Designing a Minibinder for an Ethanolamine Utilization Protein

The target is an ethanolamine utilization protein from Oceanirhabdus.

Target sequence: MDMEKLVNDITEEVMIRVKELPNQVNIDLQRILVAASNESEMYKSILNKLDTFPREIDSLENLNQDLDCYEDIILCGLDNRELANLALGVECGQKEHIAIKGILKGKRIFLIEEGIEYRQYQNTANKVFFSMYMEYERKLISYGITLVKKENILKVLNNKNDCSALQCGCVLELQNELKDLEEGTSIFDFTDKKLVSEADLKKMFKSGIESIKIRKRTVVTPLAKDFIRTNHMNVSRIE

Starting binder: SPSGYSREEIKKMFLERLEKYVEAGELDEKKLKEFYYVTEKYLKDIDPELSEIAAEAAQEMLKELKRRAQ

Predicted starting complex, target first:
Amino acid sequence: MDMEKLVNDITEEVMIRVKELPNQVNIDLQRILVAASNESEMYKSILNKLDTFPREIDSLENLNQDLDCYEDIILCGLDNRELANLALGVECGQKEHIAIKGILKGKRIFLIEEGIEYRQYQNTANKVFFSMYMEYERKLISYGITLVKKENILKVLNNKNDCSALQCGCVLELQNELKDLEEGTSIFDFTDKKLVSEADLKKMFKSGIESIKIRKRTVVTPLAKDFIRTNHMNVSRIE
Amino acid sequence: SPSGYSREEIKKMFLERLEKYVEAGELDEKKLKEFYYVTEKYLKDIDPELSEIAAEAAQEMLKELKRRAQ
């Protein structure tokens, strides 16, 4: 195994491409937006954890209004109003606007768990009312927002093998939390079936289920494939 | 590892090679960010594991260059 030679050859190939980059093309790595004031304790704490990250970081004070330059957006928490508005797709405030545009543009969005306001009332709030906010949080997860503990933010940003939070290296931690939420979520398990038909999907879609799990070898009929595409259903293939 | 080398050993090899480019004046902080970008665009599709290791090495070298600039 000639690993040293392989490392040298790869490094050389990357360096050739670096030297070929046009000077006039701005290749600034996609910037990171930390949706917080640069004066806040949470922003400063996040910035400290990202000191070795090779990308430029913006705050709400120097935000580029054209969000296209951001691949990754970090929400430094949500108060109760922001959480509800975001869950319902209402662009009332700046954080909601940023998050909604980020979802629509396919950006990676991370929500720092330590900044979620309603959670601090777990032991005092009416249980039904508290559940309403839990449902809003669950909706954010279904929109592709990744809930992350502050200590793990660098780890999740570095995971490039999979752009989805459900498929990244932090998936084990999230899967444990998602299993608890899955009992109240709209995901149907077809892993025991060899074939999935359009009729199967119509039944699930009528009951509000938009996500299914199937095995890698499960056959999806042509009509079922069309139904999935037309209705924007999510399909997870597992082993 | 299928190579017989640990992840840390391979990362050290990348760091040593990057250091040589730094000593030769071919890498600075700006070029190292470009190295990171090209690694993500080029190497990820060829070998995702080596891409991660090279990216980590680039991040560590960037931290070291920032330290040297103090």
């Amino acid at each position: 195994m000639d690993m040293e030679k392989l490392v040298n050859d790869i490094t050389e190939e990357v360096m050739i491409r670096v030297k070929e980059l046009p000077n006039q093309v701005n290749i600034d790595l996609q910037r990171i937006l930390v949706a917080a004031s640069n004066e806040s304790e949470m922003y400063k704490s996040i910035l400290n954890k990202l000191d070795t990250f090779p990308r430029e970081i913006d705050s709400l004070e120097n935000l580029n209004q054209d969000l296209d330059c951001y691949e990754d957006i970090i929400l430094c928490g949500l108060d109760n109003r922001e959480l509800a508005n975001l869950a319902l797709g209402v662009e009332c405030g700046q954080k909601e606007h940023i998050a909604i545009k980020g979802i629509l543009k396919g950006k990676r969005i991370f929500l720092i768990e330590e900044g979620i306001e309603y959670r601090q009332y777990q032991n005092t709030a009416n249980k039904v009312f508290f559940s309403m906010y839990m449902e809003y949080e669950r909706k954010l997860i279904s929109y592709g927002i990744t809930l992350v503990k502050k200590e793990n933010i660098l780890k999740v940003l570095n995971n490039k093998n999979d752009c989805s939070a459900l498929q990244c290296g932090c998936v084990l931690e999230l899967q444990n939390e998602l299993k608890d939420l899955e009992e109240g979520t709209s995901i149907f398990d077809f892993t025991d079936k060899k074939l999935v038909s359009e009729a199967d999907l119509k039944k699930m879609f009528k009951s509000g289920i938009e996500s299914i799990k199937i095995r890698k070898r499960t056959v999806v009929t042509p009509l079922a494939k069309d139904f999935i595409r037309t209705n924007h259903m999510n399909v997870s293939r597992i082993e | 590892s299928p190579s017989g080398y640990s992840r840390e050993e391979i990362k050290k090899m990348f760091l040593e090679r990057l250091e040589k480019y730094v000593e030769a004046g071919e890498l600075d902080e700006k070029k190292l960010k470009e190295f990171y970008y090209v690694t993500e665009k080029y190497l990820k599709d060829i070998d995702p594991e080596l891409s991660e290791i090279a990216a980590e090495a680039a991040q560590e070298m960037l931290k070291e260059l920032k330290r040297r600039a103090q």

All structures here are modeled, so every effect on binding is a prediction, not a measurement.

1. For the mutant with E26->I and K33->L, we'd expect weaker binding than for the starting design, our first template. Binder E26, in a loop, forms a salt bridge with target K19, and binder K33, in helix 2, forms one with target E56. The uncharged replacements keep only a grazing contact with target M15 and packing on target P54, respectively. The lost charge pairs probably explain the decline.

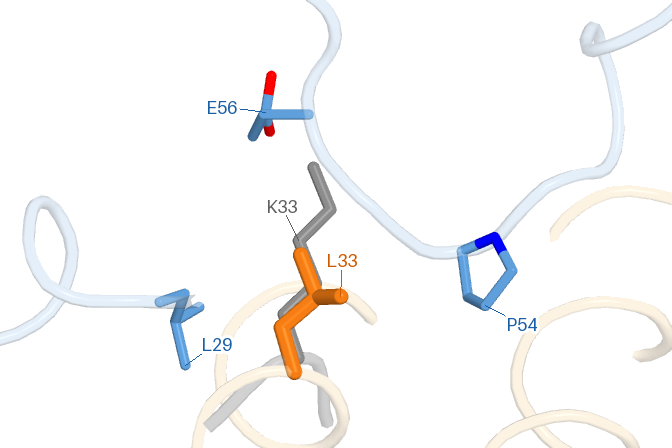
The K33->L swap near target L29, P54 and E56, with the old side chain gray, the new one orange and target residues blue. Throughout, dashed lines are the polar contacts of just the one model drawn; the description keeps to bonds found in a majority of the models.

2. When E26->P and L50->E are introduced into the template, predicted binding is greatly weakened. No reliable bound structure emerges, so the cause is uncertain. Proline removes the charge that pairs with target K19, while glutamate puts a charge where binder helix 3 rests on hydrophobic target L6.

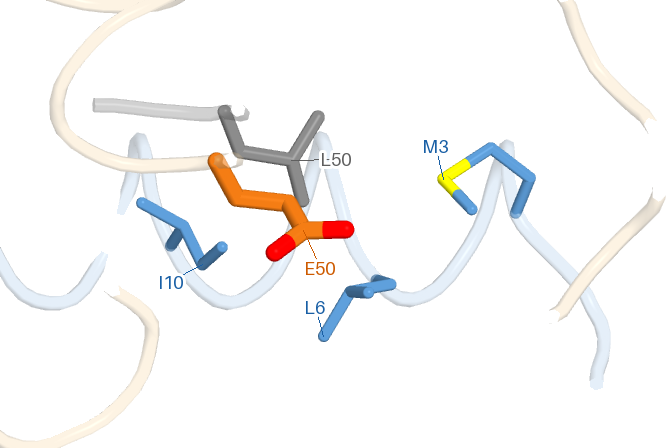
The L50->E swap near target M3, L6 and I10.

3. Together, F35->Y and D47->S leave predicted binding about where it was. In binder helix 2, tyrosine covers target T11, V14 and M15 just as phenylalanine does, suggesting room for the hydroxyl. Binder loop position 47 makes no lasting contact with either side chain. The template stays.

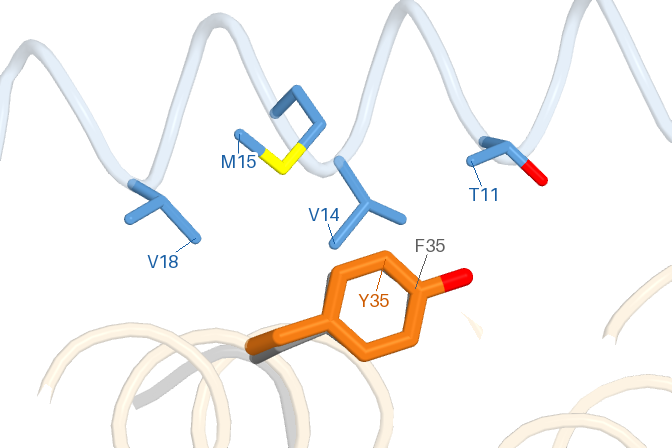
The F35->Y swap near target T11, V14, M15 and V18.

4. The modeled interaction of the mutant with E34->I and L50->Y roughly keeps the template's strength. In binder helix 2, isoleucine retains the glutamate's contact with target V18 but loses target L21. Tyrosine at binder position 50 reaches beyond target L6 to M3 and I10. The binder shifts, trading other contacts, and neither swap is kept.

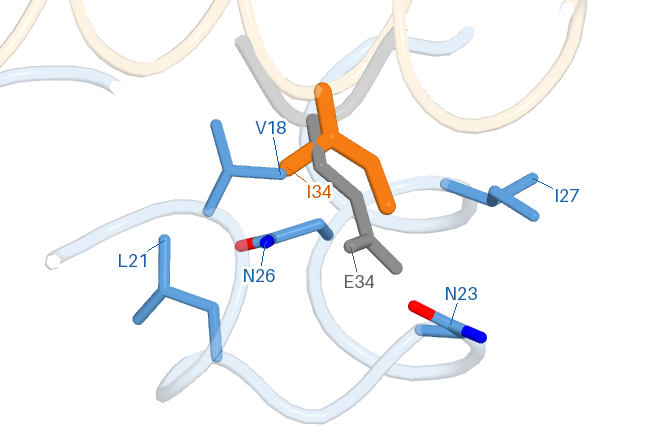
The E34->I swap near target V18, L21, N23, N26 and I27.

5. With L18->S, E26->D, Y37->W and E40->D, we'd expect binding to fall below the template's. Binder D26 preserves the salt bridge to target K19, W37 still lies against target L29, and D40 gains a salt bridge to target K160. However, serine in binder helix 1 loses a light touch on target T11, and contacts with target L6 and V18 are lost elsewhere. The new charge pair apparently cannot compensate.

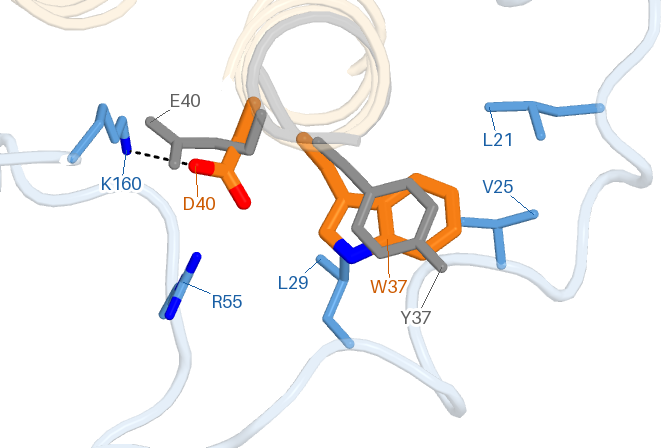
The Y37->W and E40->D swaps near target L21, V25, L29, R55 and K160.

6. Introducing S51->M, A55->L, L62->Y and K63->A improves predicted binding. All lie in binder helix 3. Methionine and leucine reach target K160, which the smaller originals miss, and a lysine's hydrocarbon stem suits such nonpolar partners. Where binder L62 only brushes target T52, tyrosine spreads over T52, F53 and P54. Binder A63 keeps the lysine's contact with target T52. Broader packing probably explains the gain, though no swap is isolated. This mutant becomes the template.

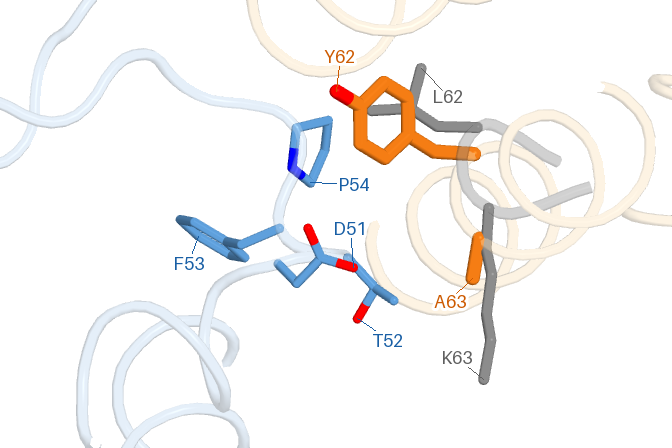
The L62->Y and K63->A swaps near target D51, T52, F53 and P54.

7. The combination F35->A, Y36->N, Y37->W and L43->F pushes predicted binding downward. Binder A35 merely skims target V14 and V18, giving up the ring's packing. Binder N36 keeps target P54 but loses the tyrosine's contact with target F53 and hydrogen bond to target N158. Binder W37 stays on target L29, while F43 moves from target I10 to E13, V14 and R17. Losing the neighboring rings at 35 and 36 in binder helix 2 is a plausible cause.

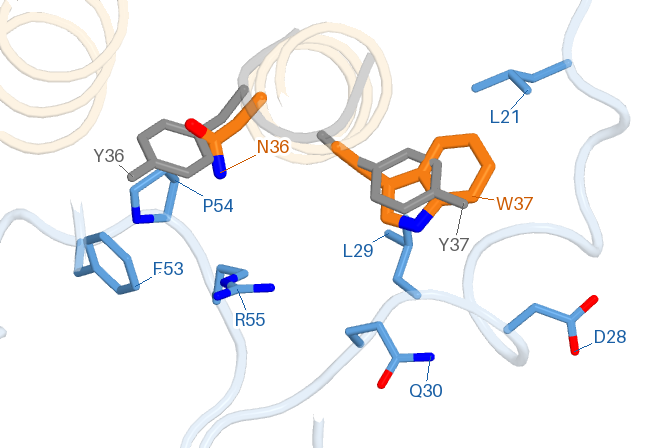
The Y36->N and Y37->W swaps near target L21, D28, L29, Q30, F53, P54 and R55.

8. The predicted interaction of the mutant with P2->Q, L50->A, L55->F and Q59->D loses much of the template's strength. Its placement is too uncertain to assign new contacts. In the template, binder P2 is free of the target, L50 covers target L6 and I10, and L55 meets target K160. Binder Q59 hydrogen-bonds to target T52, including its backbone, and lies against target F53, P54 and L154. Aspartate is shorter and lacks the amide donor, so it may fail in that role.

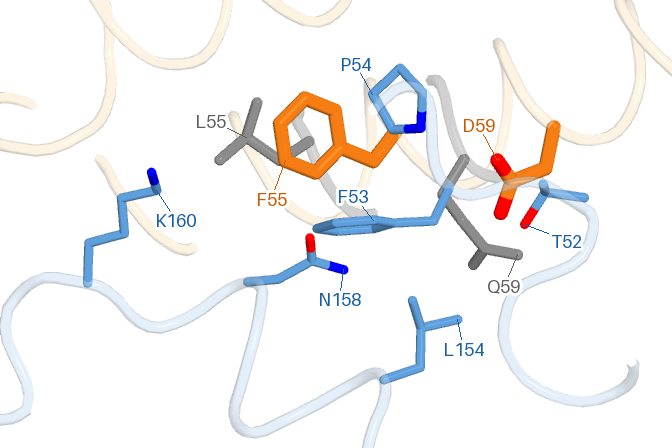
The Q59->D and L55->F swaps near target T52, F53, P54, L154, N158 and K160.

9. For the mutant with P2->S and R17->Q, we'd expect binding on par with the template's. Binder position 2 remains off the target. In binder helix 1, glutamine keeps the arginine's contact with target T11 and also meets target N8, suggesting that this polar site needs no positive charge. The template is unchanged.

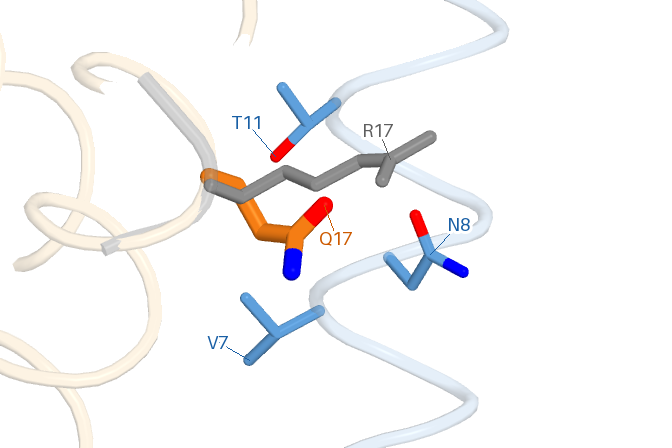
The R17->Q swap near target V7, N8 and T11.

10. When L27->I and E52->L are introduced, predicted binding is essentially unchanged. Binder loop residue 27 rests on target M15 as either isomer. In binder helix 3, leucine trades the glutamate's hydrogen bond to target N161 for glancing contacts with target N158 and K160, so that bond seems dispensable. Neither swap is retained.

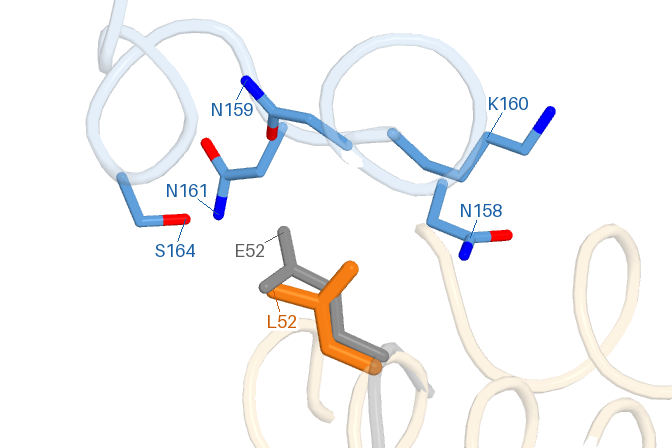
The E52->L swap near target N158, N159, K160, N161 and S164.

11. The pair L32->A and F35->Y pushes predicted binding upward. Binder Y35 adds target V18 to the phenylalanine's contacts with T11, V14 and M15. Position 32, also in binder helix 2, has no persistent contact before or after. Since F35->Y brings no clear gain in mutant 3, its value may depend on A32 or the remodeled helix 3. Both swaps enter the template.

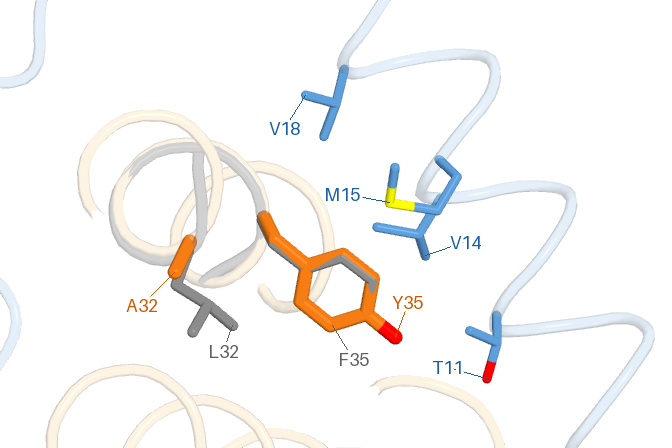
The F35->Y and L32->A swaps near target T11, V14, M15 and V18.

12. The modeled interaction of the mutant with E23->A, Y36->L, M51->A and Y62->L is far weaker than the template's. Binder Y36 spans target F53, P54, R55 and K160 and hydrogen-bonds to target N158, whereas leucine only grazes target T52. Binder L62 keeps target T52 but loses F53 and P54, and binder A51 no longer reaches target K160. Binder position 23 stays clear of the target. Uncovering the patch around target P54 probably does much of the damage.

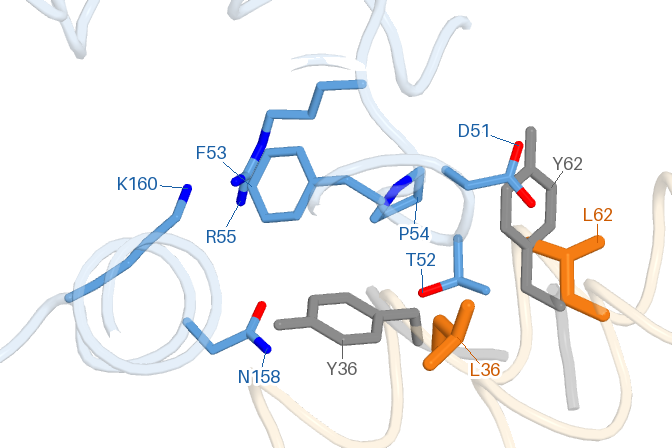
The Y36->L and Y62->L swaps near target D51, T52, F53, P54, R55, N158 and K160.

13. With P2->L, R17->N, L18->A and D47->S, we'd expect stronger binding than the template's. Binder L2 gains a faint contact with target M3, and N17 meets target N8 and T11 as the arginine does. Binder A18 touches target T11 more lightly than leucine, and S47 remains off the target. These small changes do not explain the gain. All four swaps pass into the template.

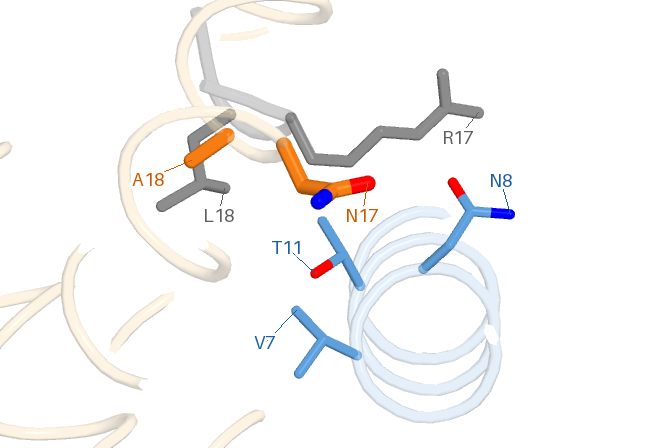
The R17->N and L18->A swaps near target V7, N8 and T11.

14. Introducing Y5->V, A18->D, E34->L and Y36->W sharply weakens predicted binding. Binder V5 still meets target M3, D18 still skims target T11, and L34 packs more fully on target V18. Binder W36 covers target F53, P54 and R55 but loses target K160 and the hydrogen bond to target N158. Tyrosine's hydroxyl may therefore matter as well as its ring, though aspartate could also destabilize binder helix 1.

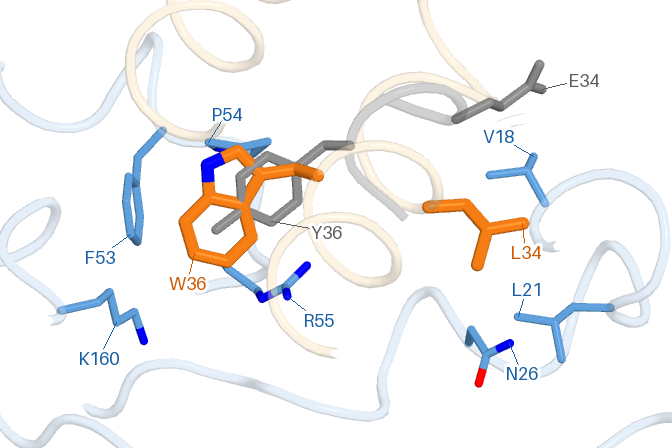
The Y36->W and E34->L swaps near target V18, L21, N26, F53, P54, R55 and K160.

15. Together, L27->Y, K44->Y, P48->L and L55->N push predicted binding steeply downward. Binder Y27 stays on target M15, Y44 loses a slight contact with target K160, and L48 only brushes target N161 and Q167. Polar binder N55 abandons the leucine's packing on target N158 and K160, while binder Y35 slips off target T11 and V14. Both losses probably contribute.

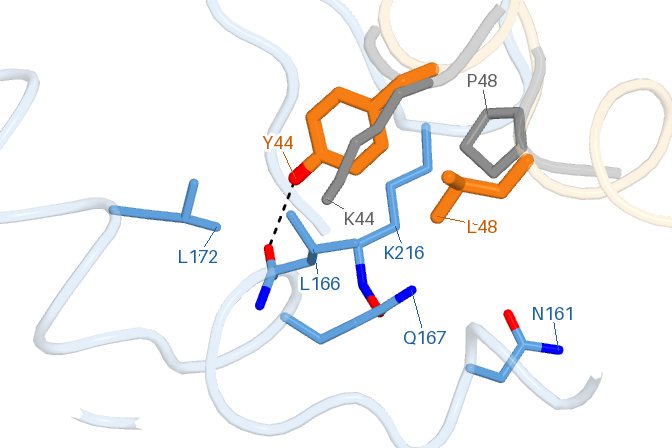
The P48->L and K44->Y swaps near target N161, L166, Q167, L172 and K216, with the old binder overlaid on the new pose.

16. The predicted interaction of the mutant with Y35->L and Y37->N loses strength against the template. Binder L35 retains target V14 but releases T11, M15 and V18. Binder N37 exchanges packing on target L29 for a hydrogen bond to target R55, which apparently cannot make up for the lost aromatic surface.

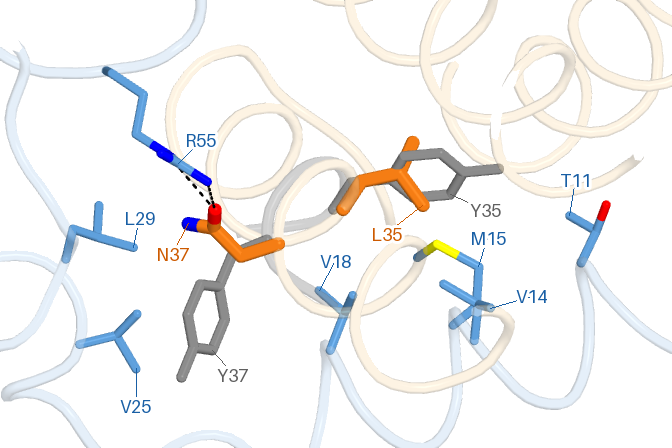
The Y35->L and Y37->N swaps near target T11, V14, M15, V18, V25, L29 and R55.

The best design is mutant 13, which also carries the swaps of mutants 6 and 11. Its interface is modeled with confidence, and it is predicted to bind far better than the starting design.

Final binder: SLSGYSREEIKKMFLENAEKYVEAGELDEKKAKEYYYVTEKYLKDISPELMEIALEAAQEMYAELKRRAQ

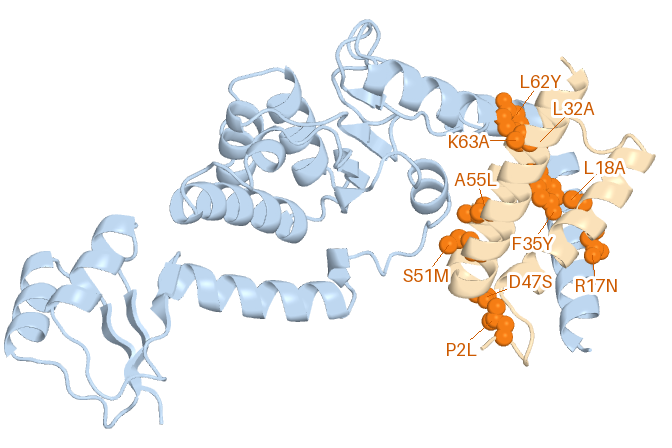
The final complex, with the target pale blue, the binder pale orange and side chains that differ from the start as orange spheres.

The predictions favor a binder that covers two target surfaces, although grouped swaps leave individual contributions uncertain. Along the target helix from M3 to L21, they favor an aromatic ring at binder position 35, a large hydrophobic residue at 50 and glutamate at 26 opposite target K19. Around target T52 to P54, N158 and K160, they favor binder Y36 and Y62, hydrogen-bonding Q59, and nonpolar M51 and L55. Binder K33 beside target E56 and Y37 on target L29 complete the interface.

The predictions argue against removing those charge pairs, shrinking the aromatic residues, replacing binder Y36 even with tryptophan, or putting a charged or polar side chain in place of binder L50 or L55.